The target was a MIP18 family-like domain-containing protein from Chloroflexota.

Target sequence: MVDAGQLRSAILEKMATVIDPESGVDVVRMRLIEDLAVDDAGRVSYTFRPSSAFCPIAVPLADAIQRAVAEVPGVASQEVQIIGFALSEELAAALKQAIEEKLRQVKGKAGEEPPSAKE

Starting nanobody, numbered sequentially along its chain: QVQLVESGGGLVQAGGSLRLSCAASGITSPPYYMGWYRQAPGKERELVAGIIIEYDLTYYADSVKGRFTISRDNAKNTVYLQMNSLKPEDTAVYYCAAILDPYNLPRYWGQGTQVTVSS

Predicted complex (target, then binder):
Amino acid sequence: MVDAGQLRSAILEKMATVIDPESGVDVVRMRLIEDLAVDDAGRVSYTFRPSSAFCPIAVPLADAIQRAVAEVPGVASQEVQIIGFALSEELAAALKQAIEEKLRQVKGKAGEEPPSAKE
Amino acid sequence: QVQLVESGGGLVQAGGSLRLSCAASGITSPPYYMGWYRQAPGKERELVAGIIIEYDLTYYADSVKGRFTISRDNAKNTVYLQMNSLKPEDTAVYYCAAILDPYNLPRYWGQGTQVTVSS
């Protein structure tokens, strides 16, 4: 169980390291992230809205955001909604699946308690 | 120096096919992402197809789904766009783009190749 408020703050800080290369400004200051919510189980949800429906890098940028969130200790899962861009539901699901696999690898490395050793 | 060189454009009748190639040089490892874009006269550049090479994940604009296929060479650093069932609306300069690293999103662009589809 995690402190959802501390986790939310850590997620925002990590998202702010992702820079939109066209503007040179991070995705948080550009207001590309909407409805960020985190619960006590480390379940994260948010909406990514690219600045334009025809943003040429929207998919790579969404992937960079998802990778950044997956690296934050305490994140158990992400539900990402991508709006305002012509992204098929199949592609969005494939991106989500790839991030969840990466999250399992990160969770196995970062901050997971060892099994109770009784010897 | 990173360079992207497109080839394979030309004049074709509606219903015909073309295969575009984009070769990336001046890099030491496979790019993270490569994509095809197009710009018709009086319009903004738009996504046609992309591949996140790291995930082998392809995606397409709705206007070309089922007609165009992006693929890459096993030797890496080259992507193709197979364009079938061409329409006059597909007439544009086609550009290749690459992103080398998902955490540093400078984009590299080719010079473009003209595709003209006559009715």

Every statement about binding rests on a prediction of the interface, so structures and outcomes alike were computed rather than measured.

## Trial 1: Y55H

Y55H, in CDR2, was predicted to impair binding. The starting tyrosine hydrogen-bonded to target D63 and R67 and lay against D63 and A98. The shorter histidine may have reached these helical residues less well, but the variant could not be placed reliably, and the swap was dropped.

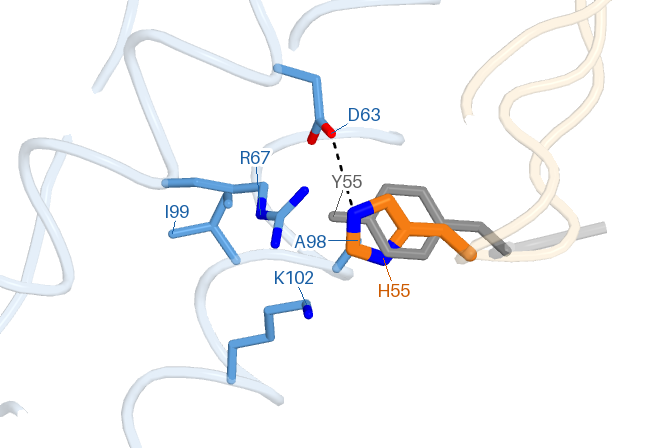
Y55H, with the old side chain in gray, the new one in orange, and target residues including D63, R67 and A98 in blue. Each close-up shows one of several predicted models, with close polar atoms joined by dashes; some don't hold up in repeat predictions, and the text doesn't count them.

## Trial 2: Y55R and R107Y

The variant with Y55R and R107Y lost predicted affinity. Replacing R107 in CDR3 removed the charge that had paired with target E22, while an arginine at binder position 55 may have been repelled by target R67. No dependable structure emerged to test either explanation, and neither swap was kept.

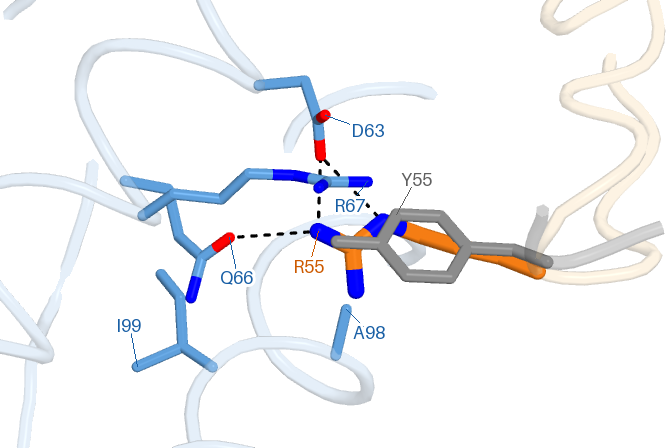
Y55R beside target D63, Q66, R67 and A98.

## Trial 3: Y33N and L57F

The form with Y33N and L57F was predicted to bind worse than the starting design. Binder Y33 had rested on target P60, and binder L57 on the nonpolar patch of target L91, A94 and L95. Asparagine offers a proline much less surface than an aromatic ring does, but the new binding mode was uncertain and neither swap could be blamed alone.

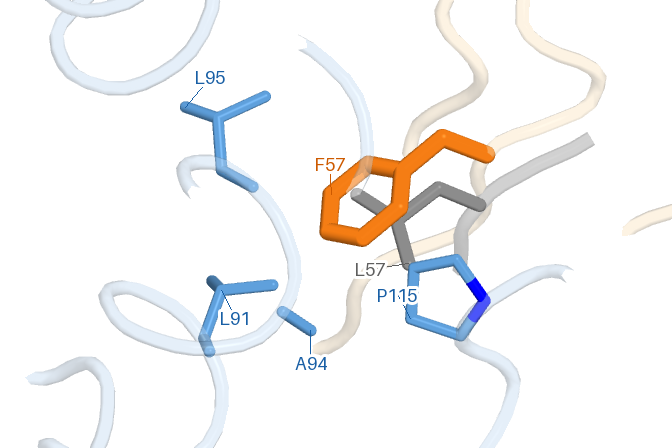
L57F beside target L91, A94 and L95.

## Trial 4: I99T

The computed effect of I99T on binding was negative. This CDR3 isoleucine had contacted target P60, which the smaller, more polar threonine may have covered less well in this background. The variant had no reliable placement, and the starting design remained the best design so far.

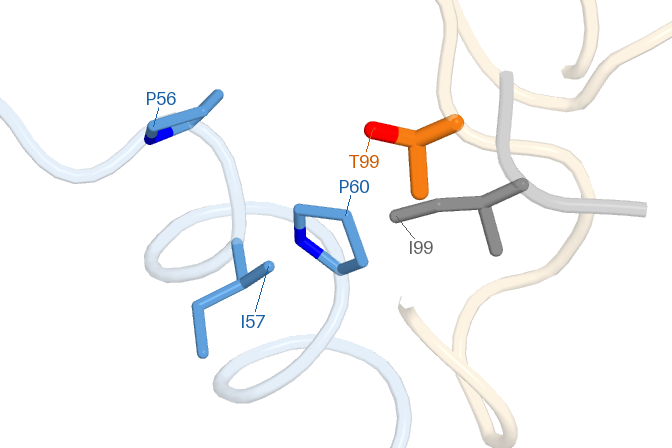
I99T beside target P56, I57 and P60.

## Trial 5: Y55H and P106A

With Y55H and P106A, the modelled hold on the target tightened. Binder H55 kept the hydrogen bond to target D63, lost that to R67, and lay against A98 and K102. Binder P106 had made no lasting contact, and the alanine only grazed target P21. Elsewhere, binder Y32 gained a hydrogen bond to the backbone of target P60.

Since Y55H alone had been unfavorable, P106A made the difference, perhaps by relaxing the CDR3 backbone. Both swaps were carried forward.

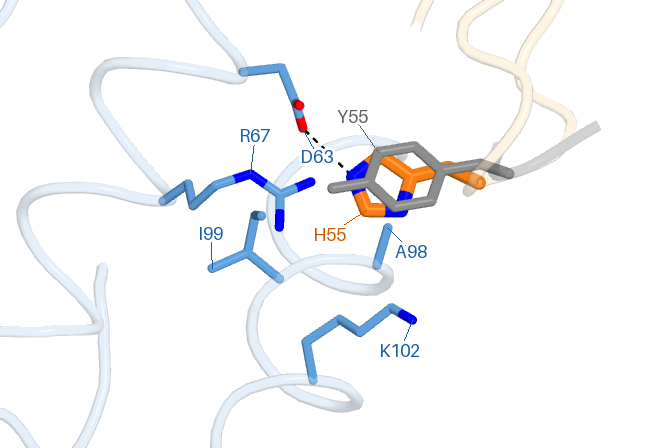
Y55H beside target D63, R67, A98 and K102.

## Trial 6: E54Q and L105S

E54Q with L105S was predicted to impair binding severely. Binder E54 had formed salt bridges with target R67 and K102, and binder L105 had nestled against target P21, L61 and A64. The swaps removed a complementary charge and a hydrophobic side chain together, and no trustworthy complex resulted.

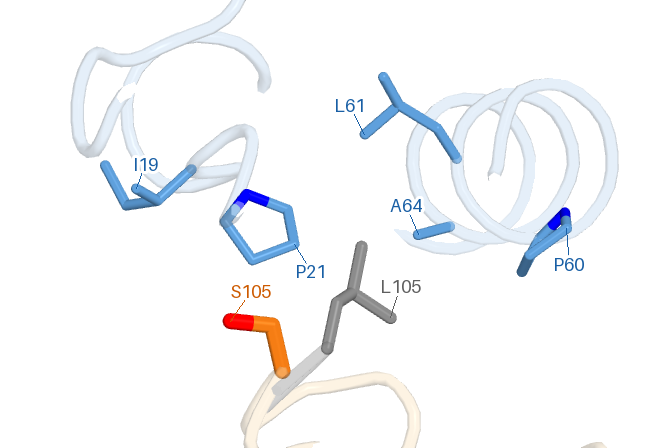
L105S beside target P21, L61 and A64, with the variant laid onto the earlier design's pose.

## Trial 7: Y59M

The Y59M variant showed a large loss of predicted affinity. The CDR2 tyrosine had leaned on target V59, and a flexible methionine may have supported this arrangement less well than a rigid ring. Its contacts could not be established, and the swap was not kept.

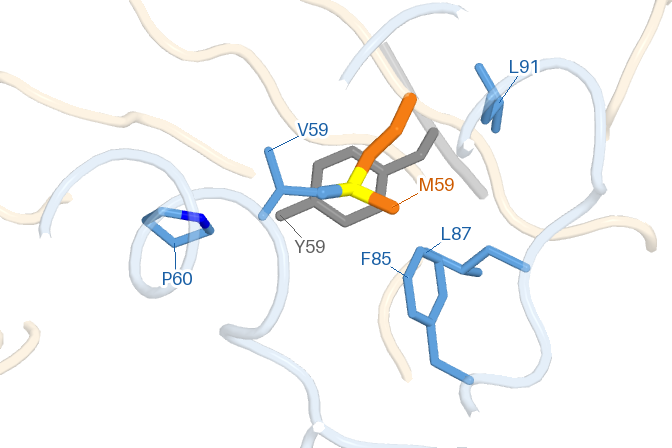
Y59M beside target V59, L87 and L91.

## Trial 8: A106M and R107V

The form with A106M and R107V was predicted to perform on a par with the best design so far and was not adopted. Binder M106, like the alanine, only brushed target P21. Binder V107 gave up the arginine's salt bridge with target E22 and its contact with I57, meeting P21 instead. The salt bridge therefore appeared replaceable.

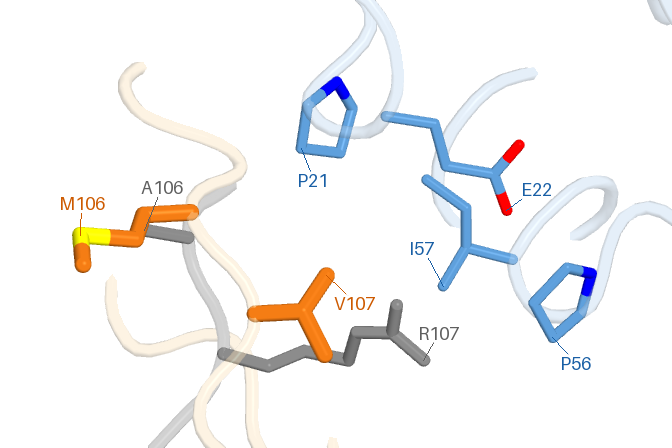
R107V and A106M beside target P21, E22, P56 and I57.

## Trial 9: E54Y, H55Y and L105S

The computed effect of E54Y, H55Y and L105S was strongly negative. Binder Y54 only skimmed target R67 and K102, where glutamate had formed salt bridges, and binder S105 traded the leucine's hydrophobic contacts for a faint touch on target P21. Binder Y55 still hydrogen-bonded to target D63, but the nanobody shifted, gaining contacts at target F54 and P56 while its Y32 lost hold of D63. L105S was shared with trial 6, which made it a suspect, although binder E54 had also been replaced both times.

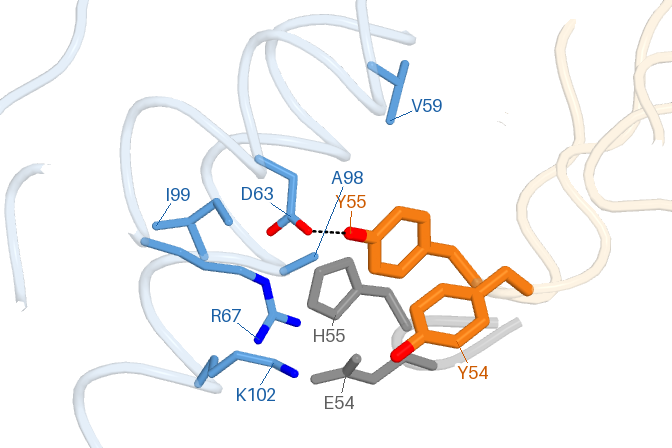
H55Y and E54Y beside target D63, R67, A98 and K102.

## Trial 10: Y59M, I99T and R107L

With Y59M, I99T and R107L, the modelled hold tightened greatly. Where the tyrosine had met only target V59, binder M59 also reached target L87, E90 and L91. Binder T99 stayed on target P60, and binder L107 gave up the salt bridge to target E22 while lying against P56 and I57. The binder's framework residue E44 also came against target F54.

Y59M and I99T had each been unfavorable alone, so context mattered. The leucine may have favored a seating in which methionine could reach the largely nonpolar patch, but R107L was not tested alone. All three swaps were carried forward.

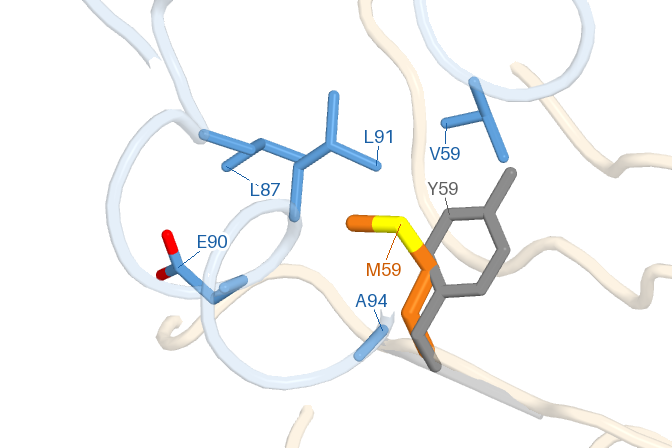
Y59M beside target V59, L87, E90 and L91, with the old binder laid onto the new pose.

## Trial 11: H55Y, M59Y and L107R

H55Y, M59Y and L107R, all returns to starting residues, were predicted to impair binding severely. Binder Y59 retained only target L91 from the methionine's patch, and the framework lost contacts with target L87 and E90. Salt bridges formed from binder R107, E54 and K65 to target E22, K102 and E90, respectively. They did not compensate, possibly because charge pairs near solvent contribute less than buried nonpolar surface.

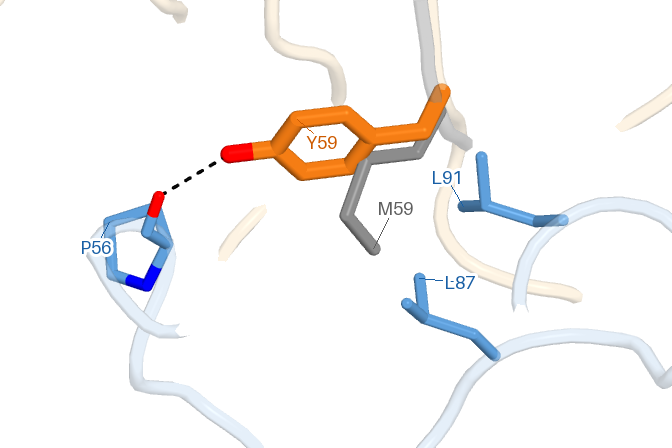
M59Y beside target P56, L87 and L91, with the old binder laid onto the new pose.

## Trial 12: L57W

The L57W variant gained predicted affinity. In the best design so far, this CDR2 leucine had touched target A94 and A98. Tryptophan kept those contacts, extended to target V59, D63 and L95, and hydrogen-bonded to D63. The indole probably suited the site because its broad face could span the space between helices while its NH served the nearby carboxylate. Binder Y32 also regained its hydrogen bond to the backbone of target P60. The swap was carried forward.

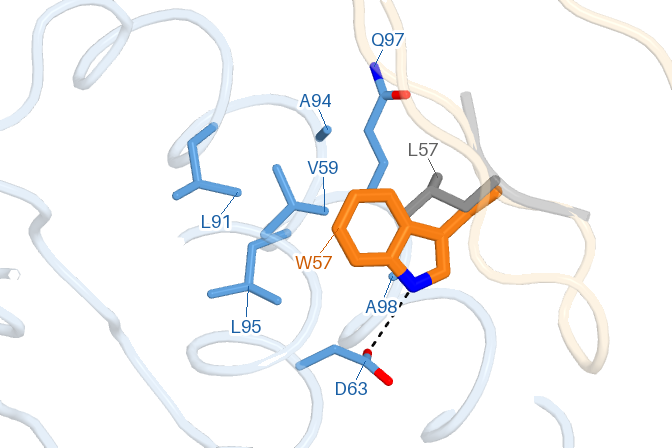
L57W beside target V59, D63, A94, L95 and A98.

## Trial 13: I52V, M59V and Y103G

The form with I52V, M59V and Y103G was predicted to bind about as well as the best design so far and was not adopted. Binder V52 still met target D63, and binder V59 covered the same target residues as the methionine, suggesting that smaller aliphatic side chains could suffice. Binder Y103 had only grazed target E71, so glycine had little contact to forfeit.

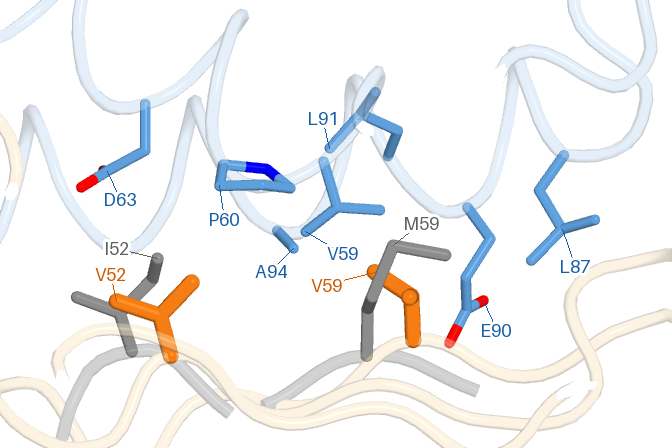
M59V and I52V beside target V59, D63, L87, E90 and L91.

## Trial 14: Y33I, I52V and L107Y

The computed effect of Y33I, I52V and L107Y was strongly negative, and the binder could not be positioned with confidence. I52V had been tolerated in the previous combination. The likelier causes were therefore the loss of the binder's Y33 ring from target V59 and P60, or a bulky tyrosine where binder L107 had fitted against target P56 and I57.

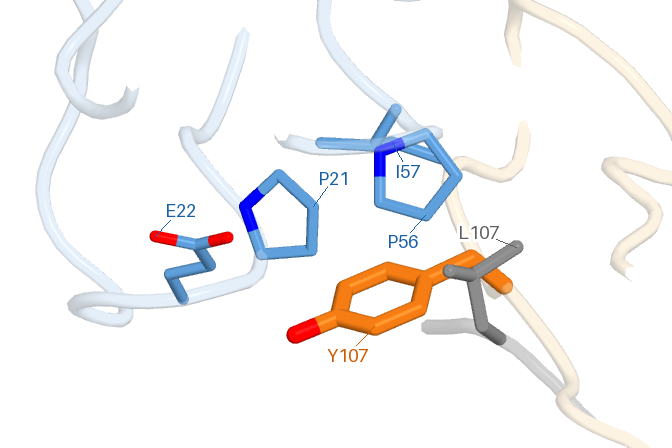
L107Y beside target P21, E22, P56 and I57.

## Trial 15: Y33V

With Y33V, the modelled hold loosened greatly. No reliable complex was obtained, but the single swap tied the loss to this CDR1 position. Valine is hydrophobic, so covering target V59 and P60 seemed also to require the reach or flat face of tyrosine. That reading fitted the earlier losses in variants carrying asparagine or isoleucine here.

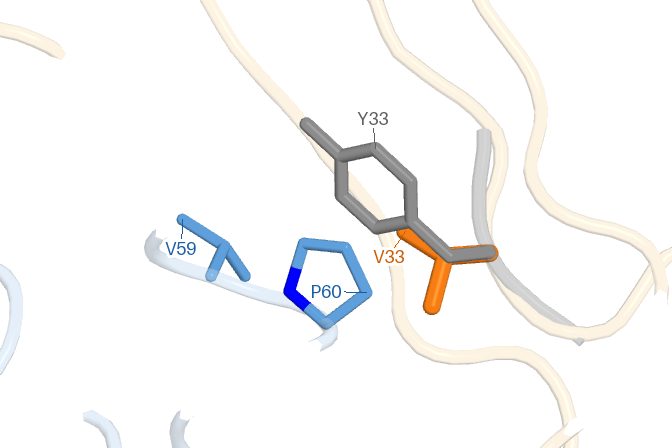
Y33V beside target V59 and P60, with the variant laid onto the earlier design's pose.

## Trial 16: E54N, T99I and A106V

E54N, T99I and A106V together were predicted to make little difference and were not kept. Binder N54 had only a glancing contact with target R67 in place of the salt bridge. Binder I99 sat on target P60 as threonine had, and binder V106 remained at the fringe of target P21. The charge at binder position 54 thus seemed dispensable here, although opposing effects could have cancelled.

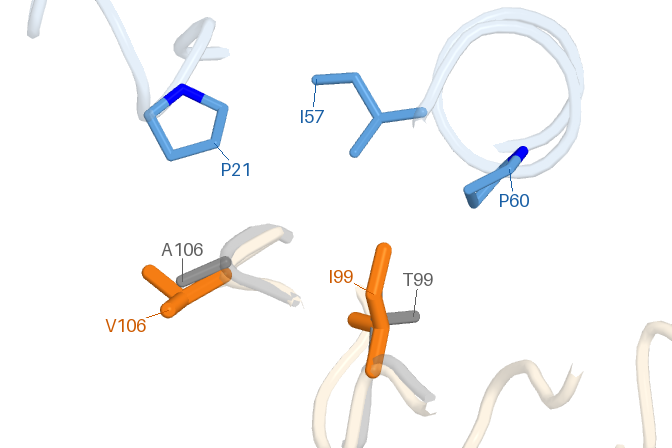
T99I and A106V beside target P21, I57 and P60.

## Trial 17: I52Y

The I52Y variant suffered a large loss of predicted affinity. Tyrosine kept the isoleucine's contact with target D63 and added target V59. However, binder W57 lost its own contact with that valine, and binder Y32 lost its hydrogen bonds to the backbone of target P60 and A64. The larger ring probably crowded neighbors whose interactions were worth more than the one it added.

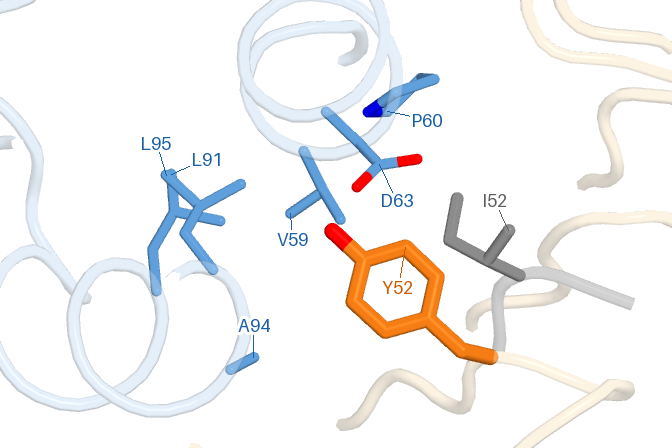
I52Y beside target V59, P60 and D63.

## Trial 18: Y32L, P102S and L105R

The form with Y32L, P102S and L105R was predicted to bind far worse than the best design so far. Leucine lacks the hydroxyl of binder Y32, which had hydrogen-bonded to target D63 and the backbone of P60 and A64. Binder P102 had rested against target R67, and L105R introduced a charge where leucine had met target P21, P60, L61 and A64. Any of these changes could have been costly, and no dependable structure was available to distinguish them.

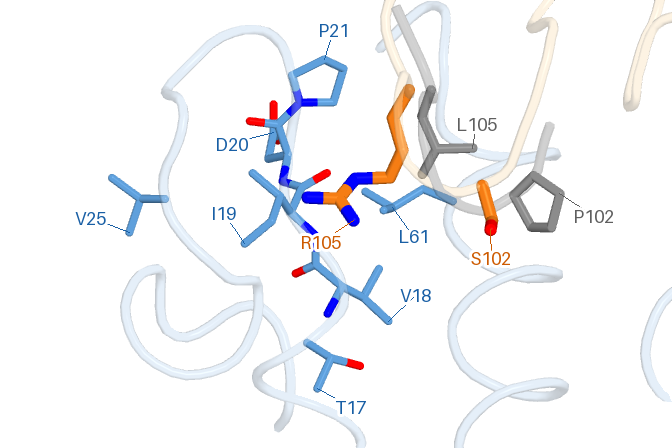
L105R and P102S with target I19, P21 and L61, the variant laid onto the earlier design's pose.

## Trial 19: W57F, M59Y and L107H

The computed effect of W57F, M59Y and L107H was strongly negative. Binder F57 lay on target L91, A94 and L95, but no longer reached V59 or D63 and had no NH to donate. Binder Y59 lost the methionine's contacts with target L87 and E90, and binder H107 kept target I57 but lost P56. Contact thinned at each site, so the loss could not be assigned to one swap.

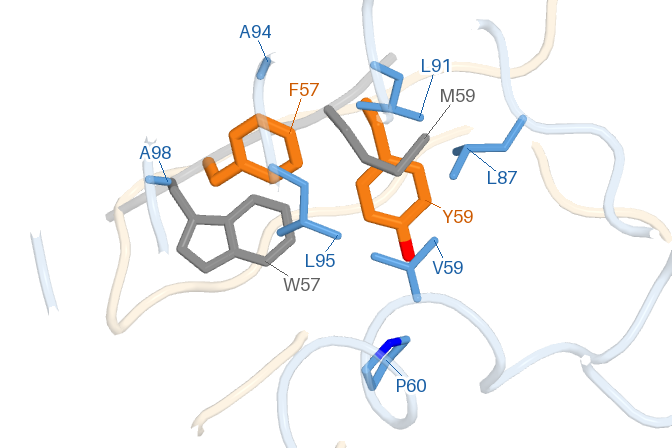
W57F and M59Y beside target V59, L87, L91, A94 and L95.

## The final design

The best design overall came from trial 12 and carried Y55H, L57W, Y59M, I99T, P106A and R107L. It was predicted to bind far better than the starting nanobody, with a confidently modelled interface.

Final sequence: QVQLVESGGGLVQAGGSLRLSCAASGITSPPYYMGWYRQAPGKERELVAGIIIEHDWTMYADSVKGRFTISRDNAKNTVYLQMNSLKPEDTAVYYCAATLDPYNLALYWGQGTQVTVSS

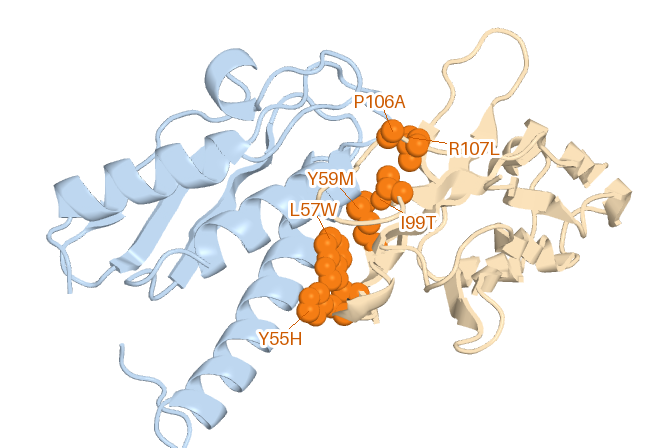
The final complex, with the target in pale blue, the binder in pale orange, and side chains that differ from the start as orange spheres.

## What the target wants from a binder

The predictions favored aromatic side chains around target V59, P60 and D63. On the binder, Y33 covered the valine and proline, Y32 hydrogen-bonded to the aspartate and nearby backbone, and W57 linked this helix to target A94, L95 and A98. Single swaps supported the choices at binder positions 33 and 57, whereas the case for Y32 rested on its contacts and a combined swap.

Around this core, the predictions favored aliphatic binder residues: isoleucine or valine at 52, methionine or valine at 59 against target L87 and L91, leucine at 105 against target P21 and L61, and leucine at 107 against target P56 and I57. Methionine at 59 was favorable only in designs that also carried L107. Alanine was preferred to proline at binder position 106 when H55 was present, and position 99 accepted threonine or isoleucine depending on the background.

The changes to avoid were a smaller side chain at binder position 33, a bulky ring at 52 and, on the evidence of combined swaps, a polar or charged residue at 105. Salt bridges to target E22 and R67 appeared to matter less for predicted binding than close nonpolar fit and the hydrogen bonds around target D63.